# Side-chain preferences at a nanobody–hydrolase domain interface

The starting design was a 115-residue nanobody (VHH) modelled against a 3-keto-disaccharide hydrolase domain-containing protein, on a surface made largely of loops with a few helical residues. All structures and binding effects described here were computed rather than measured.

Target sequence: MITKRKLTGLLSCMIILTACGTGNPKQSQERTDMKMKKSSKVEELNTLTDEEKAEGWRLLFNGKDFTGWRGYNKDKVPSAWTIEDNAIKINGSGEGEAGSHDGGDIIYDEKFKNFELKFEWKVSKGGNSGVFYLAREFSDLPIWRSAPEYQILDNENHLDAQLGKDGNRQSASLYDLIPAKPQNSKPWGEWNTGSIIVYKGTVIHKQNGEVVLEYHLWTPEWEEMIENSKFKGWAEMINAGGEERMGYIGLQDHGDDVWFRNIKLKVLD

Starting nanobody: QLQLVESGGGLVQAGGSMRLSCAASRNISDYYVGWHRQAPGKQRELVAKILEDLTMYADSVKGRFTISRDNTKNTVYLQMNSLKVEDTAVYYCAAKGDHGRRRYWGQGTQVTVSS

Predicted structure:
Amino acid sequence: MITKRKLTGLLSCMIILTACGTGNPKQSQERTDMKMKKSSKVEELNTLTDEEKAEGWRLLFNGKDFTGWRGYNKDKVPSAWTIEDNAIKINGSGEGEAGSHDGGDIIYDEKFKNFELKFEWKVSKGGNSGVFYLAREFSDLPIWRSAPEYQILDNENHLDAQLGKDGNRQSASLYDLIPAKPQNSKPWGEWNTGSIIVYKGTVIHKQNGEVVLEYHLWTPEWEEMIENSKFKGWAEMINAGGEERMGYIGLQDHGDDVWFRNIKLKVLD
Amino acid sequence: QLQLVESGGGLVQAGGSMRLSCAASRNISDYYVGWHRQAPGKQRELVAKILEDLTMYADSVKGRFTISRDNTKNTVYLQMNSLKVEDTAVYYCAAKGDHGRRRYWGQGTQVTVSS
Repeated sequence: MITKRKLTGLLSCMIILTACGTGNPKQSQERTDMKMKKSSKVEELNTLTDEEKAEGWRLLFNGKDFTGWRGYNKDKVPSAWTIEDNAIKINGSGEGEAGSHDGGDIIYDEKFKNFELKFEWKVSKGGNSGVFYLAREFSDLPIWRSAPEYQILDNENHLDAQLGKDGNRQSASLYDLIPAKPQNSKPWGEWNTGSIIVYKGTVIHKQNGEVVLEYHLWTPEWEEMIENSKFKGWAEMINAGGEERMGYIGLQDHGDDVWFRNIKLKVLD
Repeated sequence: QLQLVESGGGLVQAGGSMRLSCAASRNISDYYVGWHRQAPGKQRELVAKILEDLTMYADSVKGRFTISRDNTKNTVYLQMNSLKVEDTAVYYCAAKGDHGRRRYWGQGTQVTVSS
């Protein structure tokens, strides 16, 4: 039996003197100031702080248009993708056809090898999407054939949350492979923060400030995990990023309304 | 390609019942299958969805509608009970595969609930 004792140091409190007046019960309350603060929050979106610039972060979404983006196997961003409330939005049909008229997954038109990606995401009720990384383009294969996926899902209202193994189809999971733990997604209609780190084969998913999984690409364990999954025999997934071990960042059109903002990337040496 | 054909719609009095059928041209046992509806001047909305043994319902129909499937007939059903005038719409069947982006749609069947 091993007992460890922790010595805890005492911290001095700094006391700030505050003038305190006796309240009058005839206090008026105004509700309009809550709406004024909404405008200042909007102005901070899709921008880099001075600290972020100094650390080497770059914007992948400028808040205004789709500069730098295109459809998977397309020259342009499909029209189902719009900009709404300072966010990239995939418009599901509402009636269920993914990319209704002109949809499909989109990619940022630059490959990355070692990087940290951070983003914010929000889903409609029952919404489904994902963030692909290390994606390659093949004229005859969909993006999900070659790319690991950070799952985006309304875990409460989407049936997929109850499938797979140990919750590995729930938000922030490595889709259908490794469950996010803790599972800390917010309800539909609320914003989550997500992050993906890829560095020399080590991959970390973060959600809402917590590391939720870690795995290692291009190892015997990676191959065995793929061979024991529904991805069995998928050489493109086993060899994510291909010979160069680099690929695209993609956003999934799964036919539901989903929003993305504050999409920022830092190349890692 | 997958074809879906709805049947069973028509005119029904409020409080009545009706059963819709969605017949698929091939096996859809591993598909997400749903019923959607579109009332005049409104957006199409999901009513009920089934995947394997799992079901979900819109709040407006919970306890009144039941989705079910018979995989030997490649058919999905929507049993609609305690119908309201507000349930009047064109009802569409839709199916989507596990990895597919595309949903396949039927042509729709009209349900009209009279008071």

Residues are numbered sequentially along each chain, not by an antibody scheme. The binder's CDR2 lay across target residues N157, H158, L159, Q162 and L163, while Y32 in CDR1 hydrogen-bonded to target D160. In CDR3, K96 met target H254, H99 rested on target W144, and D98 and R103 formed salt bridges with target K230 and D256, respectively. Framework residues H36, R44 and W105 gathered around target E95.

Each variant was made from, and compared with, the best design up to that point, called the parent. Edits always refer to the binder.

## 1. H99D

H99D put an aspartate in place of the CDR3 histidine that rested on target W144. The edit was predicted to impair binding. The variant could not be placed reliably, so its contacts were unknown, but a small, charged carboxylate was plausibly a poor substitute for the histidine ring against a tryptophan.

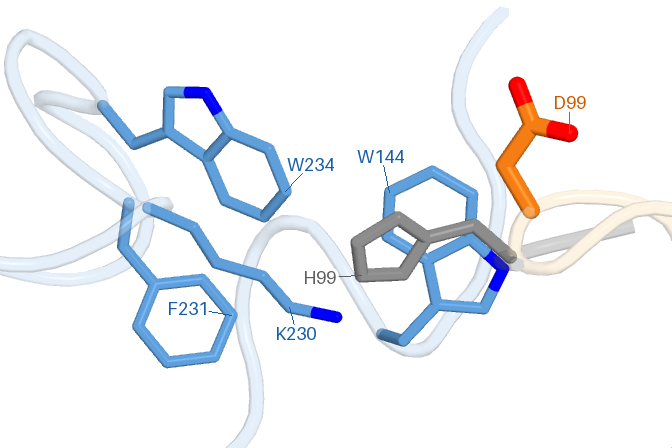
H99D beside target W144, K230, F231 and W234, with the old side chain in gray, the new one in orange and target residues in blue. In every panel, a dashed line is a polar contact in that particular model; the discussion ignores those that don't recur across predictions.

## 2. Y32W

Y32W enlarged the CDR1 tyrosine that lay against target D160 and hydrogen-bonded to it. In the prediction, this made the nanobody bind worse. No dependable structure emerged. Tryptophan is aromatic but bulkier and has no hydroxyl, so it may have failed to reproduce the tyrosine's bonding geometry.

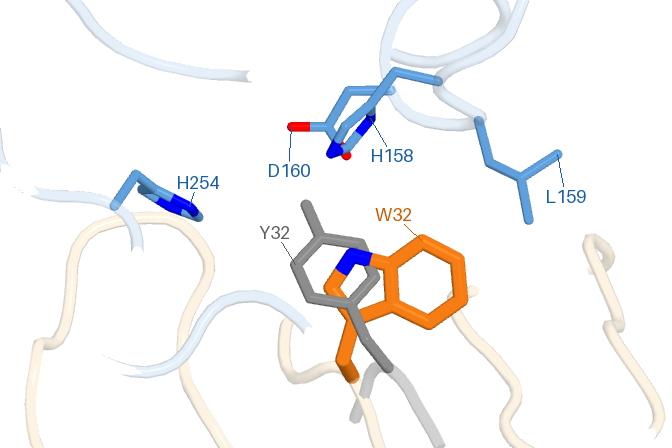
Y32W with target H158, L159, D160 and H254.

## 3. K96L

K96L replaced the CDR3 lysine that touched target H254 and formed a hydrogen bond with it. In a word, predicted binding was worse. The variant's position was uncertain, but a leucine side chain cannot donate a hydrogen bond, and loss of the amine was a likely cause.

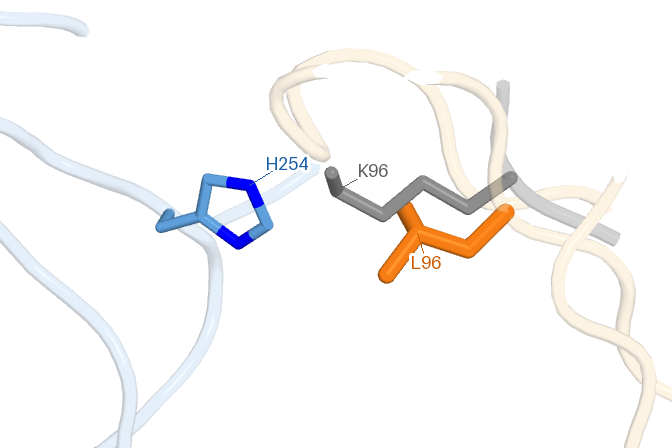
K96L next to target H254.

## 4. T55I and H99L

T55I altered a CDR2 threonine that grazed target L159, and H99L removed the histidine from target W144. Together they were predicted to weaken binding. The model gave no trustworthy arrangement, and the two effects could not be separated, although leucine may have matched the tryptophan less well than a flat histidine ring did.

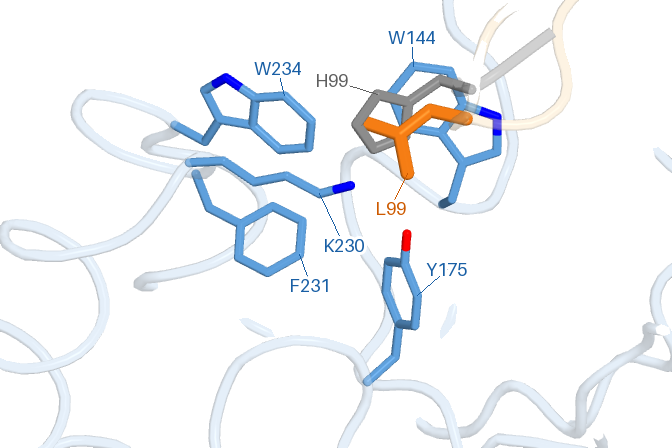
H99L among target W144, Y175, K230, F231 and W234.

## 5. D98Y

D98Y exchanged a CDR3 aspartate that paired with target K230 but also sat near the like charge of target D160. The resulting nanobody was expected to bind less well. Its contacts were unresolved. A neutral tyrosine would remove the repulsion, but it would also forfeit the salt bridge and add bulk, which perhaps cost more.

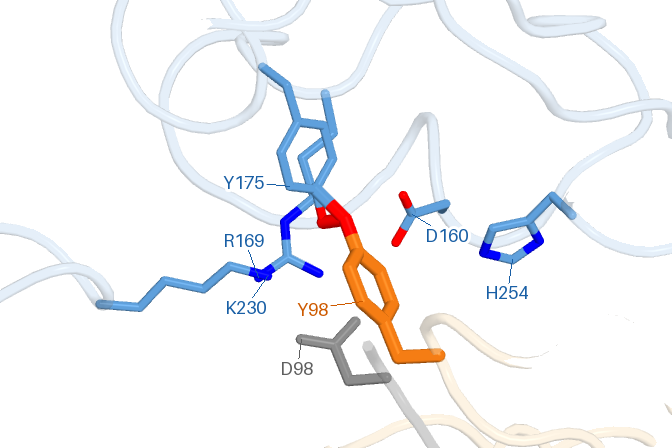
D98Y with target D160, R169, Y175, K230 and H254.

## 6. M56S and R101H

M56S shortened the CDR2 methionine that spanned target N157, H158 and L159, while R101H changed a CDR3 arginine in marginal contact with target G104 and D253. The computed verdict was worse binding. No reliable complex was obtained. Lost methionine packing, a lost positive charge near the target aspartate, or both could have been responsible.

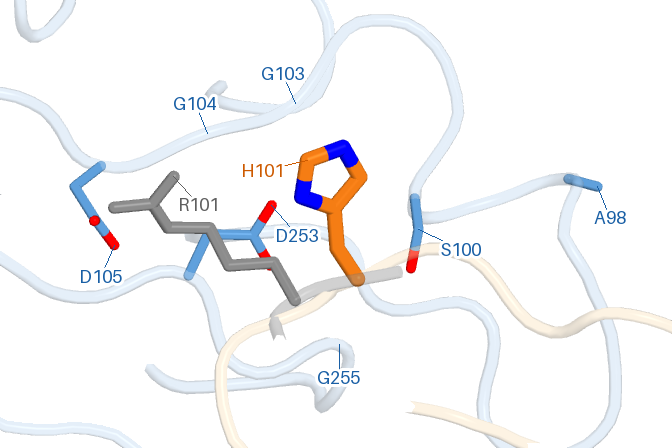
R101H near target G103, G104, D105 and D253.

## 7. K96Y

K96Y put a tyrosine where the lysine had hydrogen-bonded to target H254. According to the model, this impaired binding, and the starting design remained the parent. The variant had no well-defined placement. Tyrosine can form hydrogen bonds, so the result suggested that the lysine's charge, slimness or flexibility also mattered.

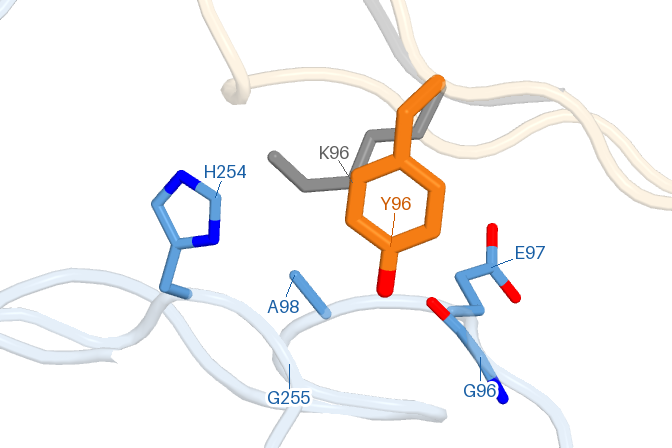
K96Y laid onto the parent's pose, with target G96, E97, A98, H254 and G255.

## 8. L54V

L54V trimmed the CDR2 leucine that lay against target Q162 and L163. The edit made the nanobody bind better in the prediction, and it was carried forward. Valine kept both contacts and added target L159, while binder E52 came to rest on target L163. The shorter hydrophobic side chain probably let the loop settle closer to the target's pair of leucines.

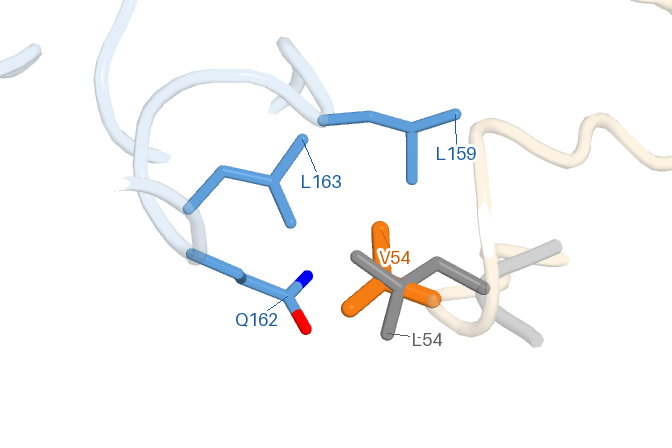
L54V against target L159, Q162 and L163.

## 9. Y32H and K49Y

Y32H replaced a tyrosine that, in the new parent, touched target H158, D160 and H254 and still hydrogen-bonded to the aspartate. K49Y replaced a CDR2 lysine that bonded to the backbone of target N157 and leaned on target L159. In short, predicted binding was far worse. The variant could not be positioned with confidence. Each edit put a hydrogen bond at risk, and neither could be blamed alone.

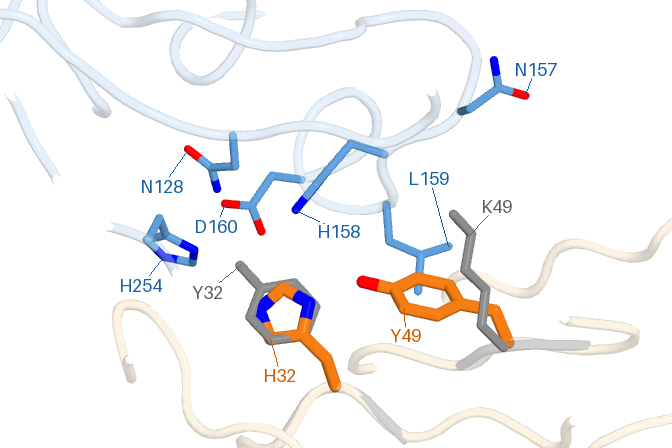
Y32H and K49Y laid onto the parent's pose, with target N157, H158, L159, D160 and H254.

## 10. H99Y

H99Y substituted a larger aromatic ring for the histidine on target W144. It was predicted to impair binding severely. The new contacts could not be established, but aromatic character alone seemed insufficient, and the site may have favored the compact size or ring nitrogens of histidine.

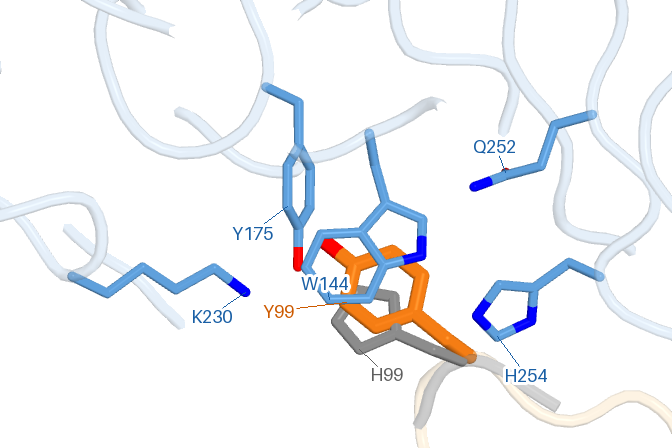
H99Y with target W144, Y175, K230, Q252 and H254.

## 11. H99I

H99I exchanged the same histidine, the partner of target W144, for a branched aliphatic residue. The modelled nanobody bound far worse. Again no credible placement was found. With acidic, aliphatic and larger aromatic replacements all disfavored, the position appeared to depend on histidine's particular combination of shape and polarity.

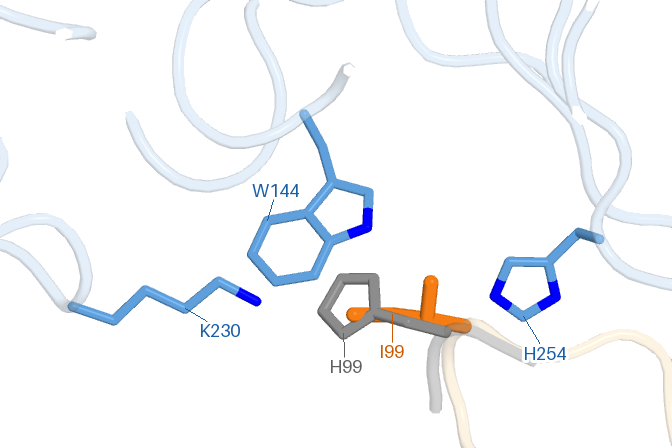
H99I laid onto the parent's pose, with target W144, K230 and H254.

## 12. Y32R

Y32R introduced an arginine where the tyrosine had bonded to target D160 and touched target H158 and H254. Put briefly, the predicted result was much worse. The binding geometry was unresolved. Although a positive charge might seem suited to a neighboring aspartate, the flexible arginine probably could not replace a ring that supplied both packing and a well-placed hydroxyl.

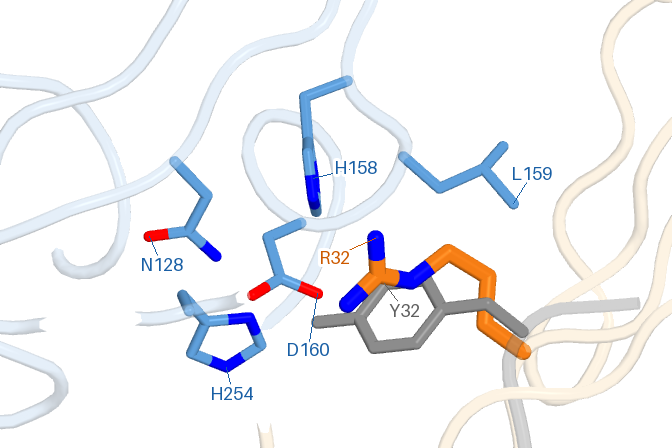
Y32R with target N128, H158, L159, D160 and H254.

## 13. I50L and D98E

I50L changed a CDR2 residue that only brushed target L159. D98E lengthened the aspartate that, in this parent, sat near target D160 and bonded through its own backbone to target H254, but lacked the earlier salt bridge. The pair was predicted to improve binding, and both edits were kept.

Binder L50 remained peripheral. Binder E98 retained the backbone bond, formed a salt bridge with target K230 and no longer crowded the charge of target D160. The extra methylene plausibly carried the carboxylate to a better position, although neither edit was tested alone.

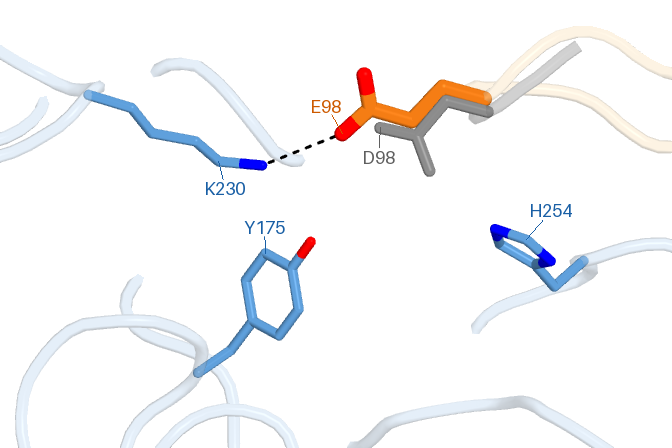
D98E with target Y175, K230 and H254.

## 14. L51A

L51A cut back a CDR2 leucine that contacted target L159 and L163. This made the nanobody bind far better in the model, and the variant became the parent. Alanine kept only the contact with target L159, so the contacts alone did not explain the gain. One possibility was that the leucine's bulk had kept the surrounding interface from seating fully.

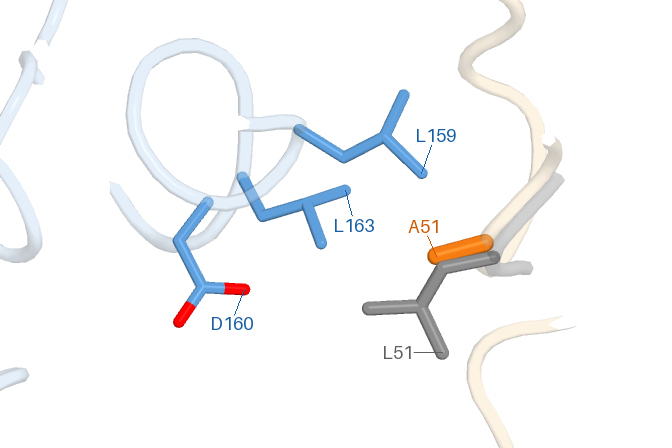
L51A beside target L159, D160 and L163.

## 15. Y32R and K96I

Y32R removed the tyrosine that touched target H158 and bonded to target D160. K96I removed a lysine that now hydrogen-bonded to both the backbone and side chain of target H254. The computed outcome, in brief, was far worse. No reliable structure was available, and the loss could not be apportioned, but it agreed with the single substitutions at both positions.

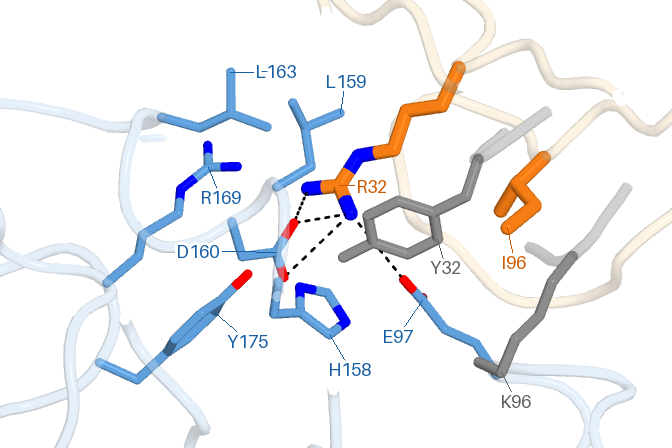
Y32R and K96I with target E97, H158, L159, D160, L163, R169 and Y175.

## 16. K96L

K96L was made again, this time in the parent whose lysine bonded to both parts of target H254. It was predicted to impair binding greatly, and the parent was retained. Leucine scarcely reached the histidine. Elsewhere, binder R44 lost its packing against target E95, and binder R101 lost hydrogen bonds to the backbone of target N91 and G92 while gaining contact with target G104. The lysine therefore seemed to help position the wider interface.

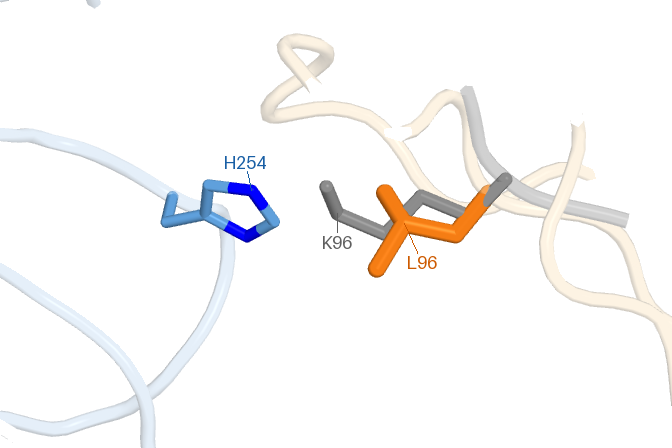
K96L beside target H254.

## The best design and what the target favors

The best design was variant 14, which carried I50L, L51A, L54V and D98E. It was predicted to bind far better than the starting design, with a confidently modelled interface.

Final nanobody: QLQLVESGGGLVQAGGSMRLSCAASRNISDYYVGWHRQAPGKQRELVAKLAEDVTMYADSVKGRFTISRDNTKNTVYLQMNSLKVEDTAVYYCAAKGEHGRRRYWGQGTQVTVSS

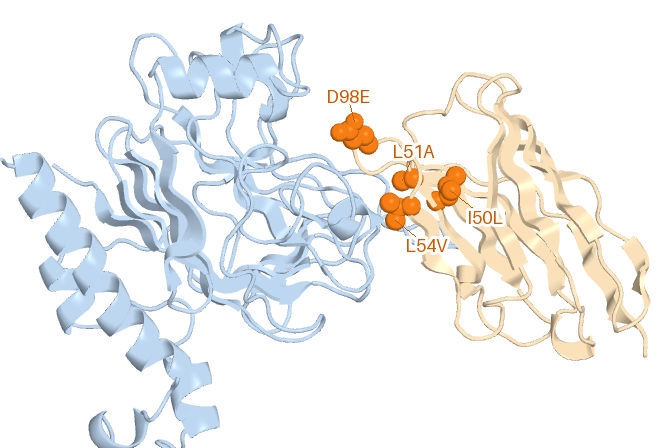
The whole final complex, with the target in pale blue, the binder in pale orange and side chains that differ from the start as orange spheres.

The predictions favored a specific polar core on the binder: tyrosine at 32 for target D160, lysine at 96 for target H254, and histidine at 99 for target W144. Glutamate at 98, introduced together with I50L, paired with target K230 and hydrogen-bonded to target Y175 in the final model. Against target L159 and L163, compact hydrophobic side chains were preferred over leucine, with alanine at binder position 51 and valine at 54.

Other contacts supported this core but were not probed individually. Binder K49 and M56 covered the stretch from target N157 to L159, binder R101 and R103 formed salt bridges with target D253 and D256, and framework H36, R44 and W105 surrounded target E95.

The predictions argued against replacing binder Y32, K96 or H99, whether with larger rings, hydrophobic groups or different charges, and against trading the acid at 98 for tyrosine. Overall, they favored preserving the polar partners in CDR1 and CDR3 while keeping CDR2 positions 51 and 54 small.